Our target was a nucleotidyltransferase domain-containing protein from a candidate division KSB1 bacterium, possibly just one domain of it.

Target sequence: MAALPNSVRAKVEELIRLLNTNDLKILQAYVFGSYAQGRQTEWSDIDLALVSDRFEGDFFNDRCKLSPFVIKIDTGIETHPFSPRDFTKDDPFVEEIIETGIRIV

Starting minibinder, 79 residues: MTDLEKFRRAVKMLKEQFEDEIEDYKENAKGDEEEFEKAKRFIEREVEAWRKELAREGLEEAVKEILRFGKEMLEKLAN

This is the structural model for those sequences.
């Protein structure tokens, strides 16, 4: 598993701290996709899975909760919100995140 | 609730977020090229993320709506 660049890790950790202090407690977080596999380019988004009790499991609503914070940190972070109920290996997408991603939280 | 109904409920929130960001730029950073590009990128990236999800769900009319909405917000930012 490729090491995550320090600057990317720092940005992701800063975002998570901001979310935690704003009532969006992050229970689990994974960087996945190209950055987790070391295949990123300068144009690649940072794919970030975020699990919180505050997420309803509705992509549009949950994404709207994250947008104000992402713009403050780095708009290149592509967030993927999940409720704890939905973040299980029964979902092949979640299984891939867990199996190939880099766990941050 | 249908996927289209979920989209329409959430678009109201997204519109408010975009309008807040546009207003902040115009009140506090107007003429700053870096801040303009940040706001523009925020709008473009969110619209594209929503477009991809709507397309994956087969909601083609909503795809047209989010693209039209994105164009309107970018025009508002630029004016």
């Amino acid at each position: 598993m490729a090491a995550l660049p320090n600057s990317v890790r720092a940005k992701v950790e800063e975002l998570i701290r901001l979310l935690n202090t704003n009532d969006l407690k992050i229970l689990q977080a994974y960087v996945f996709g190209s950055y987790a596999q070391g295949r990123q380019t300068e144009w690649s988004d940072i794919d970030l899975a975020l699990v919180s009790d505050r997420f309803e499991g509705d992509f549009f609503n949950d994404r709207c909760k994250l947008s104000p914070f992402v713009i403050k940190i780095d708009t290149g972070i592509e967030t993927h919100p999940f409720s704890p109920r939905d973040f299980t290996k029964d979902d092949p997408f979640v299984e891939e995140i867990i199996e190939t991603g880099i766990r941050i939280v | 609730m249908t996927d289209l109904e979920k989209f329409r409920r959430a678009v109201k929130m997204l519109k408010e977020q975009f309008e807040d960001e546009i207003e902040d730029y115009k009140e506090n950073a107007k003429g700053d090229e870096e801040e303009f590009e940040k706001a523009k990128r925020f709008i473009e990236r969110e619209v594209e993320a929503w477009r991809k999800e709507l397309a994956r769900e087969g909601l083609e009319e909503a795809v047209k709506e989010i693209l039209r909405f994105g164009k309107e917000m970018l025009e508002k930012l630029a004016n």

The site was largely helical. The target's Phe59, Phe60, Cys64, Pro68 and Ile71 offered a nonpolar surface, accompanied by charges from Asp45, Glu56, Asp58, Arg63 and Glu78. The binder faced it with its first two helices.

Every structure and outcome here was computed, and none was measured at the bench. Each candidate was built on, and compared with, the best design so far, which I'll call the incumbent.

## Candidate 1: position 49

According to the model, serine in place of the binder's Ala49 likely had no effect on binding. Alanine had only grazed the target's Phe59, Arg63 and Glu78, whereas serine's hydroxyl hydrogen-bonded to Arg63 and Glu78. Some packing against the target's Thr75 and Arg63 disappeared elsewhere, perhaps cancelling the gain. The starting design remained the incumbent.

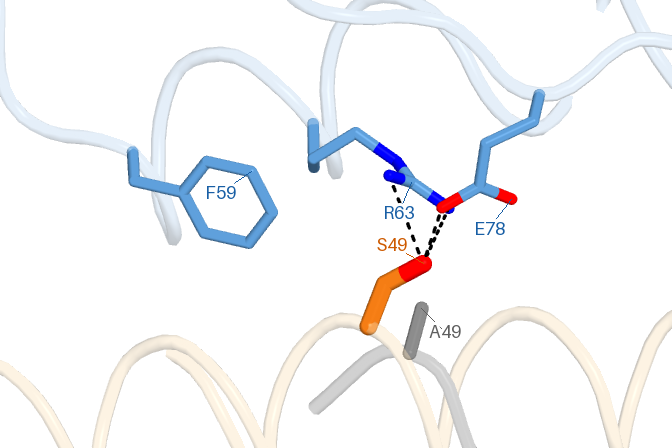
Serine (new, orange) in place of the binder's Ala49 (old, gray), with the target's Phe59, Arg63 and Glu78 in blue. These views use one predicted model apiece and draw its polar contacts as dashes; the text counts only contacts that most of the models share.

## Candidate 2: positions 14 and 54

With tyrosine in place of Leu14 and tryptophan in place of Leu54, the binder was predicted to form a less stable complex. The leucines had rested against the target's Cys64 and Phe60, respectively. Bulky rings may have crowded that surface, but the model could not place this binder reliably, so there were no new contacts to inspect. Neither substitution was kept.

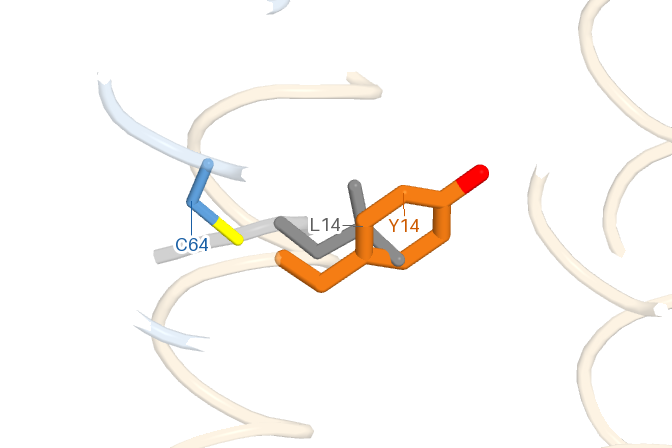
Tyrosine in place of the binder's Leu14, with the target's Cys64.

## Candidate 3: position 21

For methionine in place of the binder's Glu21, no effect on affinity was expected. Both side chains leaned on the target's Ile71, so a greasier partner brought no evident advantage. Elsewhere, the binder gained packing with the target's Phe59 and lost some with Asp58 and Thr75. The incumbent stayed.

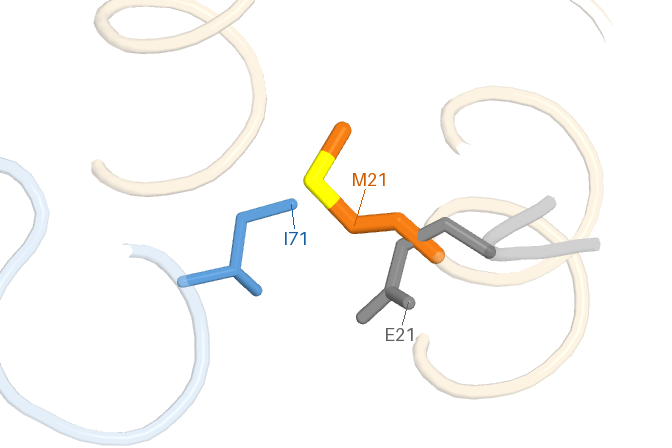
Methionine in place of the binder's Glu21, with the target's Ile71.

## Candidate 4: positions 45 and 50

Introducing lysine in place of Arg45 and phenylalanine in place of Trp50 in the binder was predicted to raise binding greatly. Arginine had formed a salt bridge with the target's Asp45 and touched Thr75 and Gly76. Lysine gave up Gly76 but bridged to Glu78 as well as Asp45, sharing its charge between the acids. Phenylalanine covered the target's Phe60 and Cys64, as tryptophan had, with a smaller ring that may have fitted more comfortably. Either change could have driven the gain, and both entered the new incumbent.

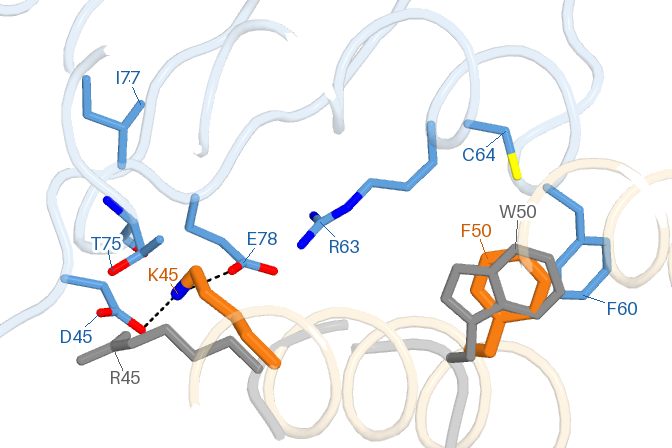
Lysine in place of the binder's Arg45 and phenylalanine in place of its Trp50, with target residues including Asp45, Phe60, Cys64 and Glu78.

## Candidate 5: position 10

From what the model said, glycine in place of the binder's Ala10 likely enhanced binding. Alanine's methyl had sat against the target's Phe60, while glycine scarcely reached Phe60 or Cys64. The binder's Met13, however, picked up the target's Asn61. Glycine usually costs a helix some stability, but here removing the methyl may have let its neighbours settle better. This became the incumbent.

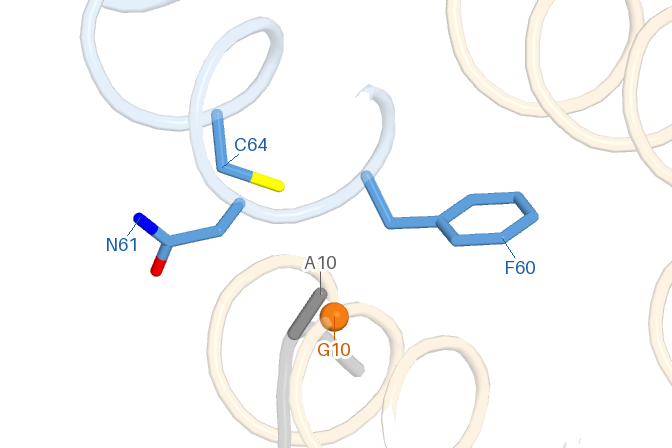
Glycine in place of the binder's Ala10, with the target's Phe60, Asn61 and Cys64.

## Candidate 6: position 62

When the binder acquired glycine in place of Ala62, the modelled complex was about as stable as before. This position lay on the third helix, and neither residue made a lasting contact with the target, which probably explained the indifference. The substitution was not carried forward.

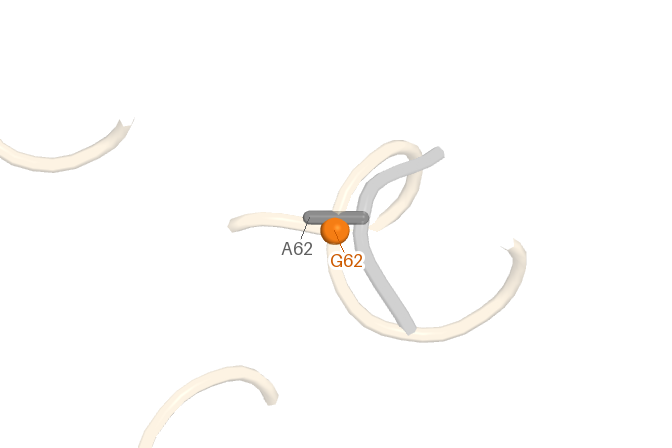
Glycine in place of the binder's Ala62, with no target residue near enough to draw.

## Candidate 7: position 14

The predicted effect on affinity of phenylalanine in place of the binder's Leu14 was strongly detrimental. Leucine had nestled against the target's Cys64, and with phenylalanine the model found no convincing arrangement of the complex. That echoed the candidate containing tyrosine here and suggested too little room for a ring. Leucine stayed.

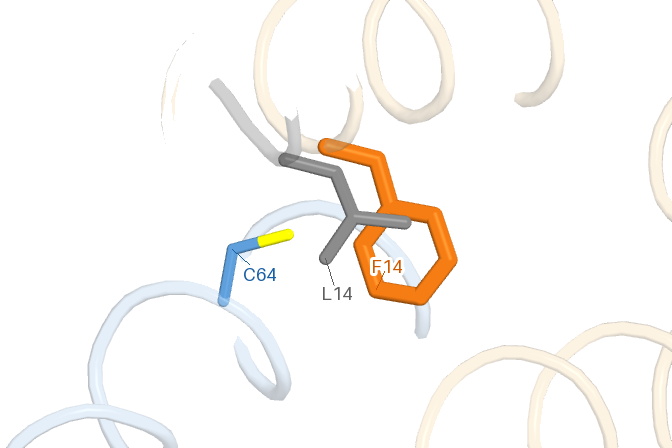
Phenylalanine in place of the binder's Leu14, with the target's Cys64.

## Candidate 8: position 9

Putting lysine in place of the binder's Arg9 was expected to lower binding. In the incumbent, arginine made salt bridges with the target's Glu56 and Asp58 and lay along Asn61. Lysine merely brushed Asn61. Positive charge alone was apparently insufficient, and this acidic loop seemed to need arginine's longer reach and broad guanidinium group. Arginine was retained.

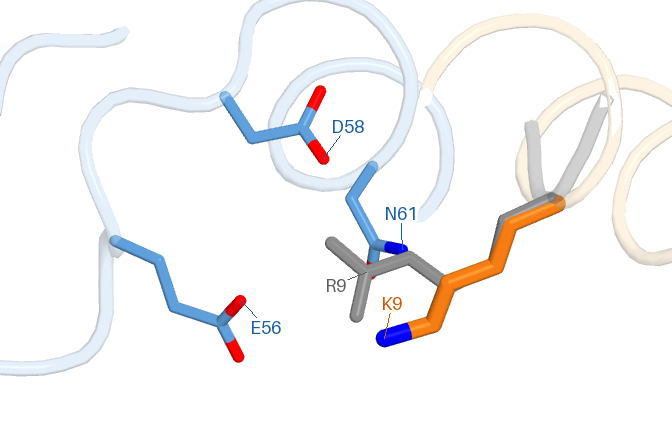
Lysine in place of the binder's Arg9, with the target's Glu56, Asp58 and Asn61.

## Candidate 9: positions 11 and 17

By the model's account, giving the binder arginine in place of Val11 and isoleucine in place of Gln17 likely enhanced binding. Position 11 had no persistent target contact before or after. Glutamine had hydrogen-bonded to the backbone of the target's Cys64 and touched Pro68, while isoleucine laid nonpolar surface against both. Elsewhere, the binder's Glu57 reached the target's Phe60, and the binder's Glu46 lost its hydrogen bond to the target's Ser67. Better hydrophobic packing was a plausible explanation, though the pair could not be separated. Both substitutions joined the incumbent.

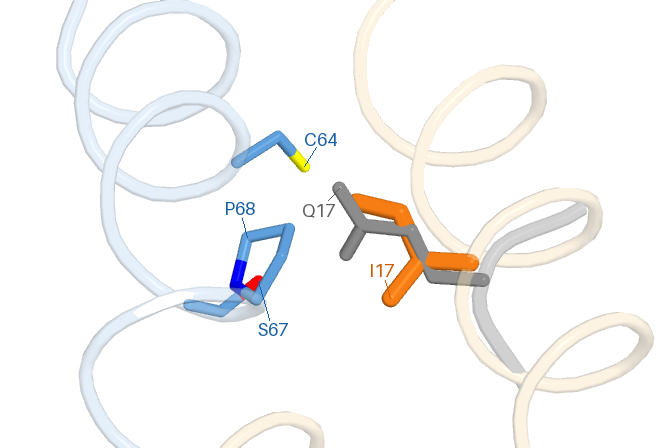
Isoleucine in place of the binder's Gln17, with the target's Cys64, Ser67 and Pro68.

## Candidate 10: positions 7 and 49

Once the binder carried glutamate in place of Phe7 and leucine in place of Ala49, the complex was computed to be far less stable. Phe7 had pressed against the target's Phe60, which glutamate hardly touched. Leucine met the target's Glu78, and that residue's salt bridge with the binder's Lys45 vanished. The binder's Glu57 also left the target's Phe60. Lost aromatic packing, crowding near the salt bridge, or both could have been responsible. The incumbent held.

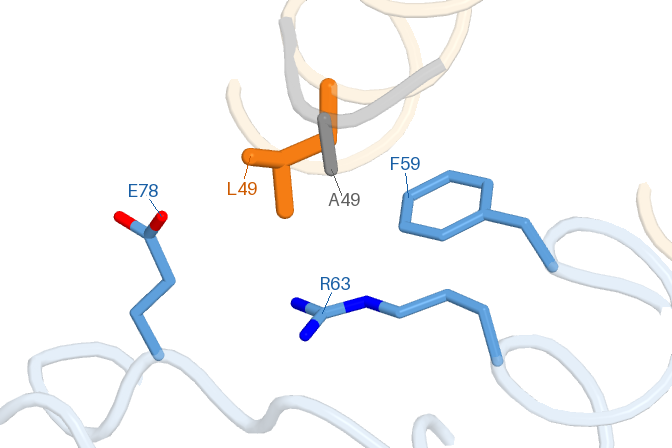
Leucine in place of the binder's Ala49, with the target's Phe59, Arg63 and Glu78.

## Candidate 11: positions 9 and 14

Asparagine in place of the binder's Arg9, with isoleucine in place of its Leu14, was detrimental to predicted affinity. Short, neutral asparagine lost arginine's hold on the target's Glu56, Asp58 and Asn61, while isoleucine still met Cys64. The missing salt bridges fitted what we saw with lysine, although isoleucine's different branching might also have contributed. Both substitutions were dropped.

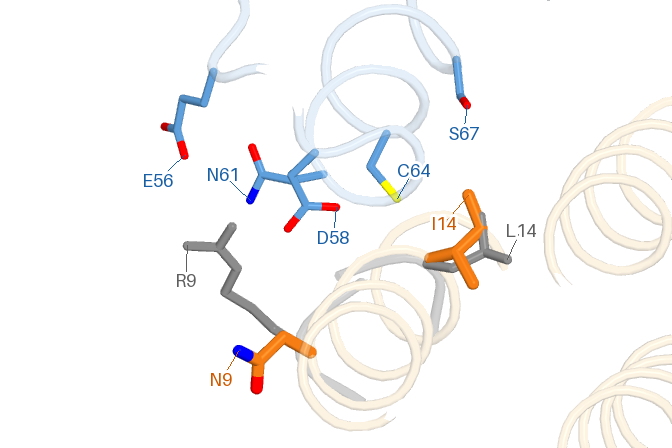
Asparagine in place of the binder's Arg9 and isoleucine in place of its Leu14, with target residues including Glu56, Asp58, Asn61 and Cys64.

## Candidate 12: positions 17 and 57

Introducing glutamine in place of Ile17 and alanine in place of Glu57 in the binder lowered predicted binding. Glutamine again traded packing against the target's Cys64 for a backbone hydrogen bond, and the binder's Glu46 regained its hydrogen bond to the target's Ser67. Alanine lost glutamate's contact with the target's Phe60. The restored hydrogen bonds apparently did not repay the packing lost across these positions, and the incumbent was unchanged.

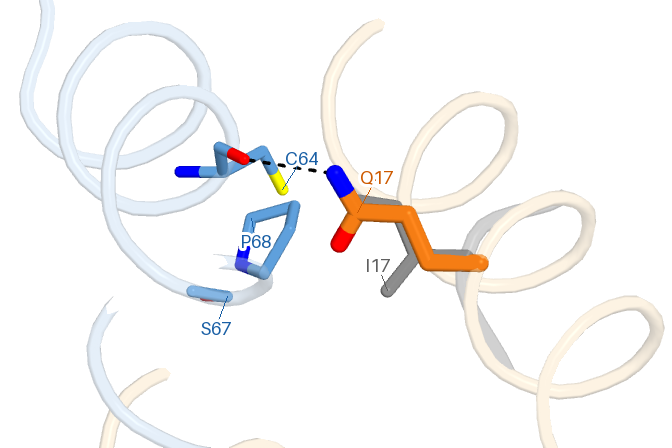
Glutamine in place of the binder's Ile17, with the target's Cys64, Ser67 and Pro68.

## Candidate 13: positions 13 and 57

The model suggested that threonine in place of the binder's Met13, with tyrosine in place of its Glu57, likely had no effect on binding. Threonine kept methionine's contact with the target's Cys64 but not Asn61, and tyrosine took over from glutamate against Phe60. Both changes may have been tolerated, or they may have offset each other. Neither was adopted.

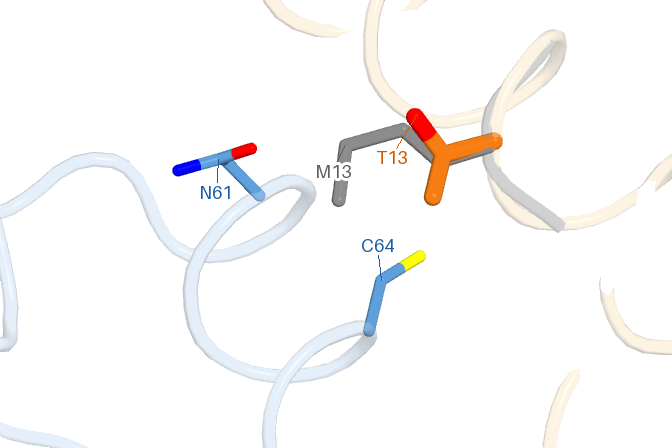
Threonine in place of the binder's Met13, with the target's Asn61 and Cys64.

## Candidate 14: position 49

With valine in place of the binder's Ala49, the complex was predicted to be much less stable. Valine pushed against the target's Phe59 and Arg63, which alanine had only skimmed. Meanwhile, the binder's Lys45 and Glu57 came away from the target's Thr75 and Phe60, respectively. Since serine was tolerated and the leucine-containing candidate fared badly, this looked like a tight space where extra bulk displaced other contacts. Alanine stayed.

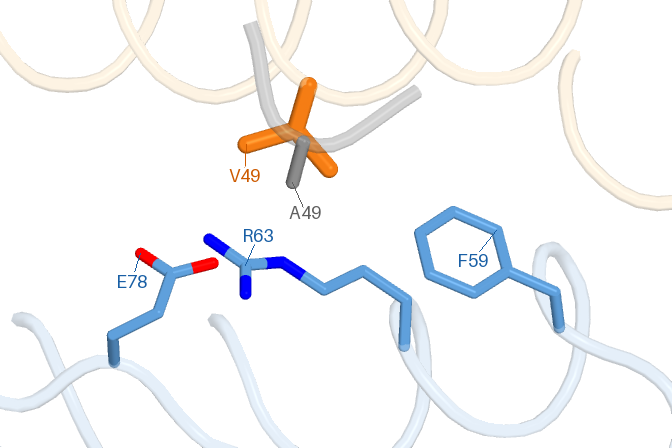
Valine in place of the binder's Ala49, with the target's Phe59, Arg63 and Glu78.

## Candidate 15: positions 7 and 42

For valine in place of the binder's Phe7 and serine in place of its Phe42, the computed effect on affinity was severely detrimental. Valine still reached the target's Phe60, although the binder's Glu57 no longer did. Phe42 had spanned the target's Ser67, Ile71 and Thr75, of which serine retained only Ile71. Removing both rings probably sacrificed buried surface, but their shares of the loss were unresolved. The incumbent remained.

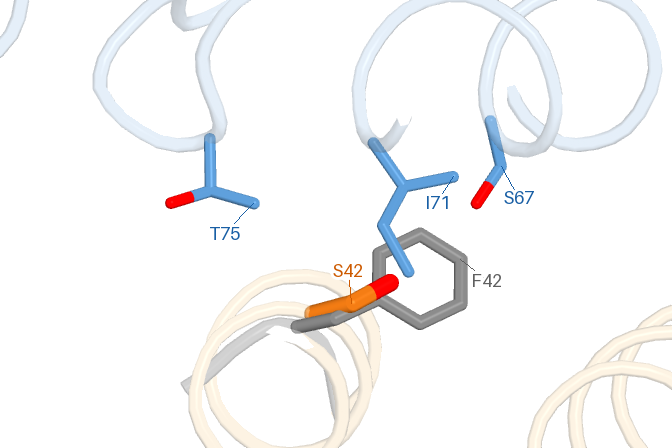
Serine in place of the binder's Phe42, with the target's Ser67, Ile71 and Thr75.

## Candidate 16: positions 7 and 50

Giving the binder tryptophan in place of Phe7 and lysine in place of Phe50 was predicted to lower binding sharply. Both phenylalanines had contacted the target's Phe60, and Phe50 had also covered the target's Cys64. The new complex was too uncertain for its contacts to explain the result. A charge on a nonpolar patch was one plausible cause, and an oversized ring another. Neither substitution was kept.

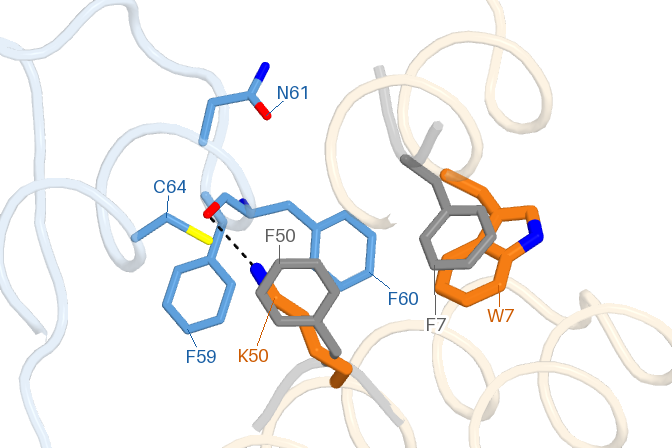
Lysine in place of the binder's Phe50 and tryptophan in place of its Phe7, with the target's Phe59, Phe60, Asn61 and Cys64.

## What the predictions favored

The best design overall was candidate 9, with a confidently modelled interface and far better predicted binding than the start. It carried glycine in place of Ala10, arginine in place of Val11, isoleucine in place of Gln17, lysine in place of Arg45 and phenylalanine in place of Trp50.

Final sequence: MTDLEKFRRGRKMLKEIFEDEIEDYKENAKGDEEEFEKAKRFIEKEVEAFRKELAREGLEEAVKEILRFGKEMLEKLAN

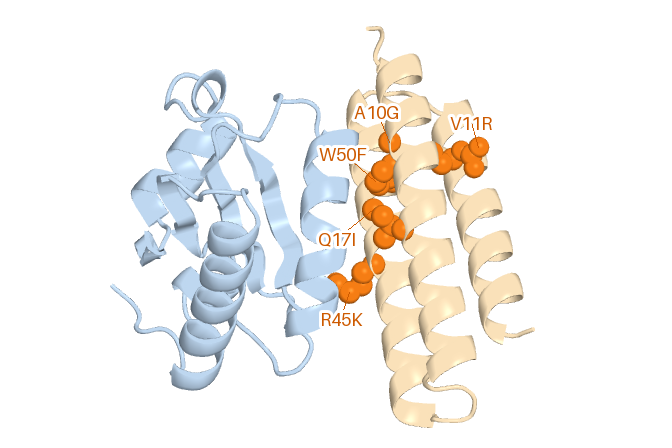
The whole final complex, with the target pale blue, the binder pale orange and the side chains that differ from the start as orange spheres.

So what did this target want from a binder? The predictions favored a closely fitted nonpolar centre, with the binder's Phe7, Phe50 and Leu54 around the target's Phe60. Alongside, the binder's aliphatic Leu14 and Ile17 met the target's Cys64, and the binder's Phe42 spread over the target's Ser67, Ile71 and Thr75. Of these binder positions, only 14 was varied alone.

Around that centre, they favored positive charges with suitable reach: arginine at binder position 9 for the target's Glu56 and Asp58, and lysine at binder position 45, tested only together with Phe50, for the target's Asp45 and Glu78. They also favored keeping certain binder positions small, with glycine at 10 and alanine or serine at 49.

They argued against a ring at binder position 14, branched bulk at 49 and a shorter side chain at 9. On the evidence of paired substitutions, they also discouraged trading the interface phenylalanines for small or charged residues.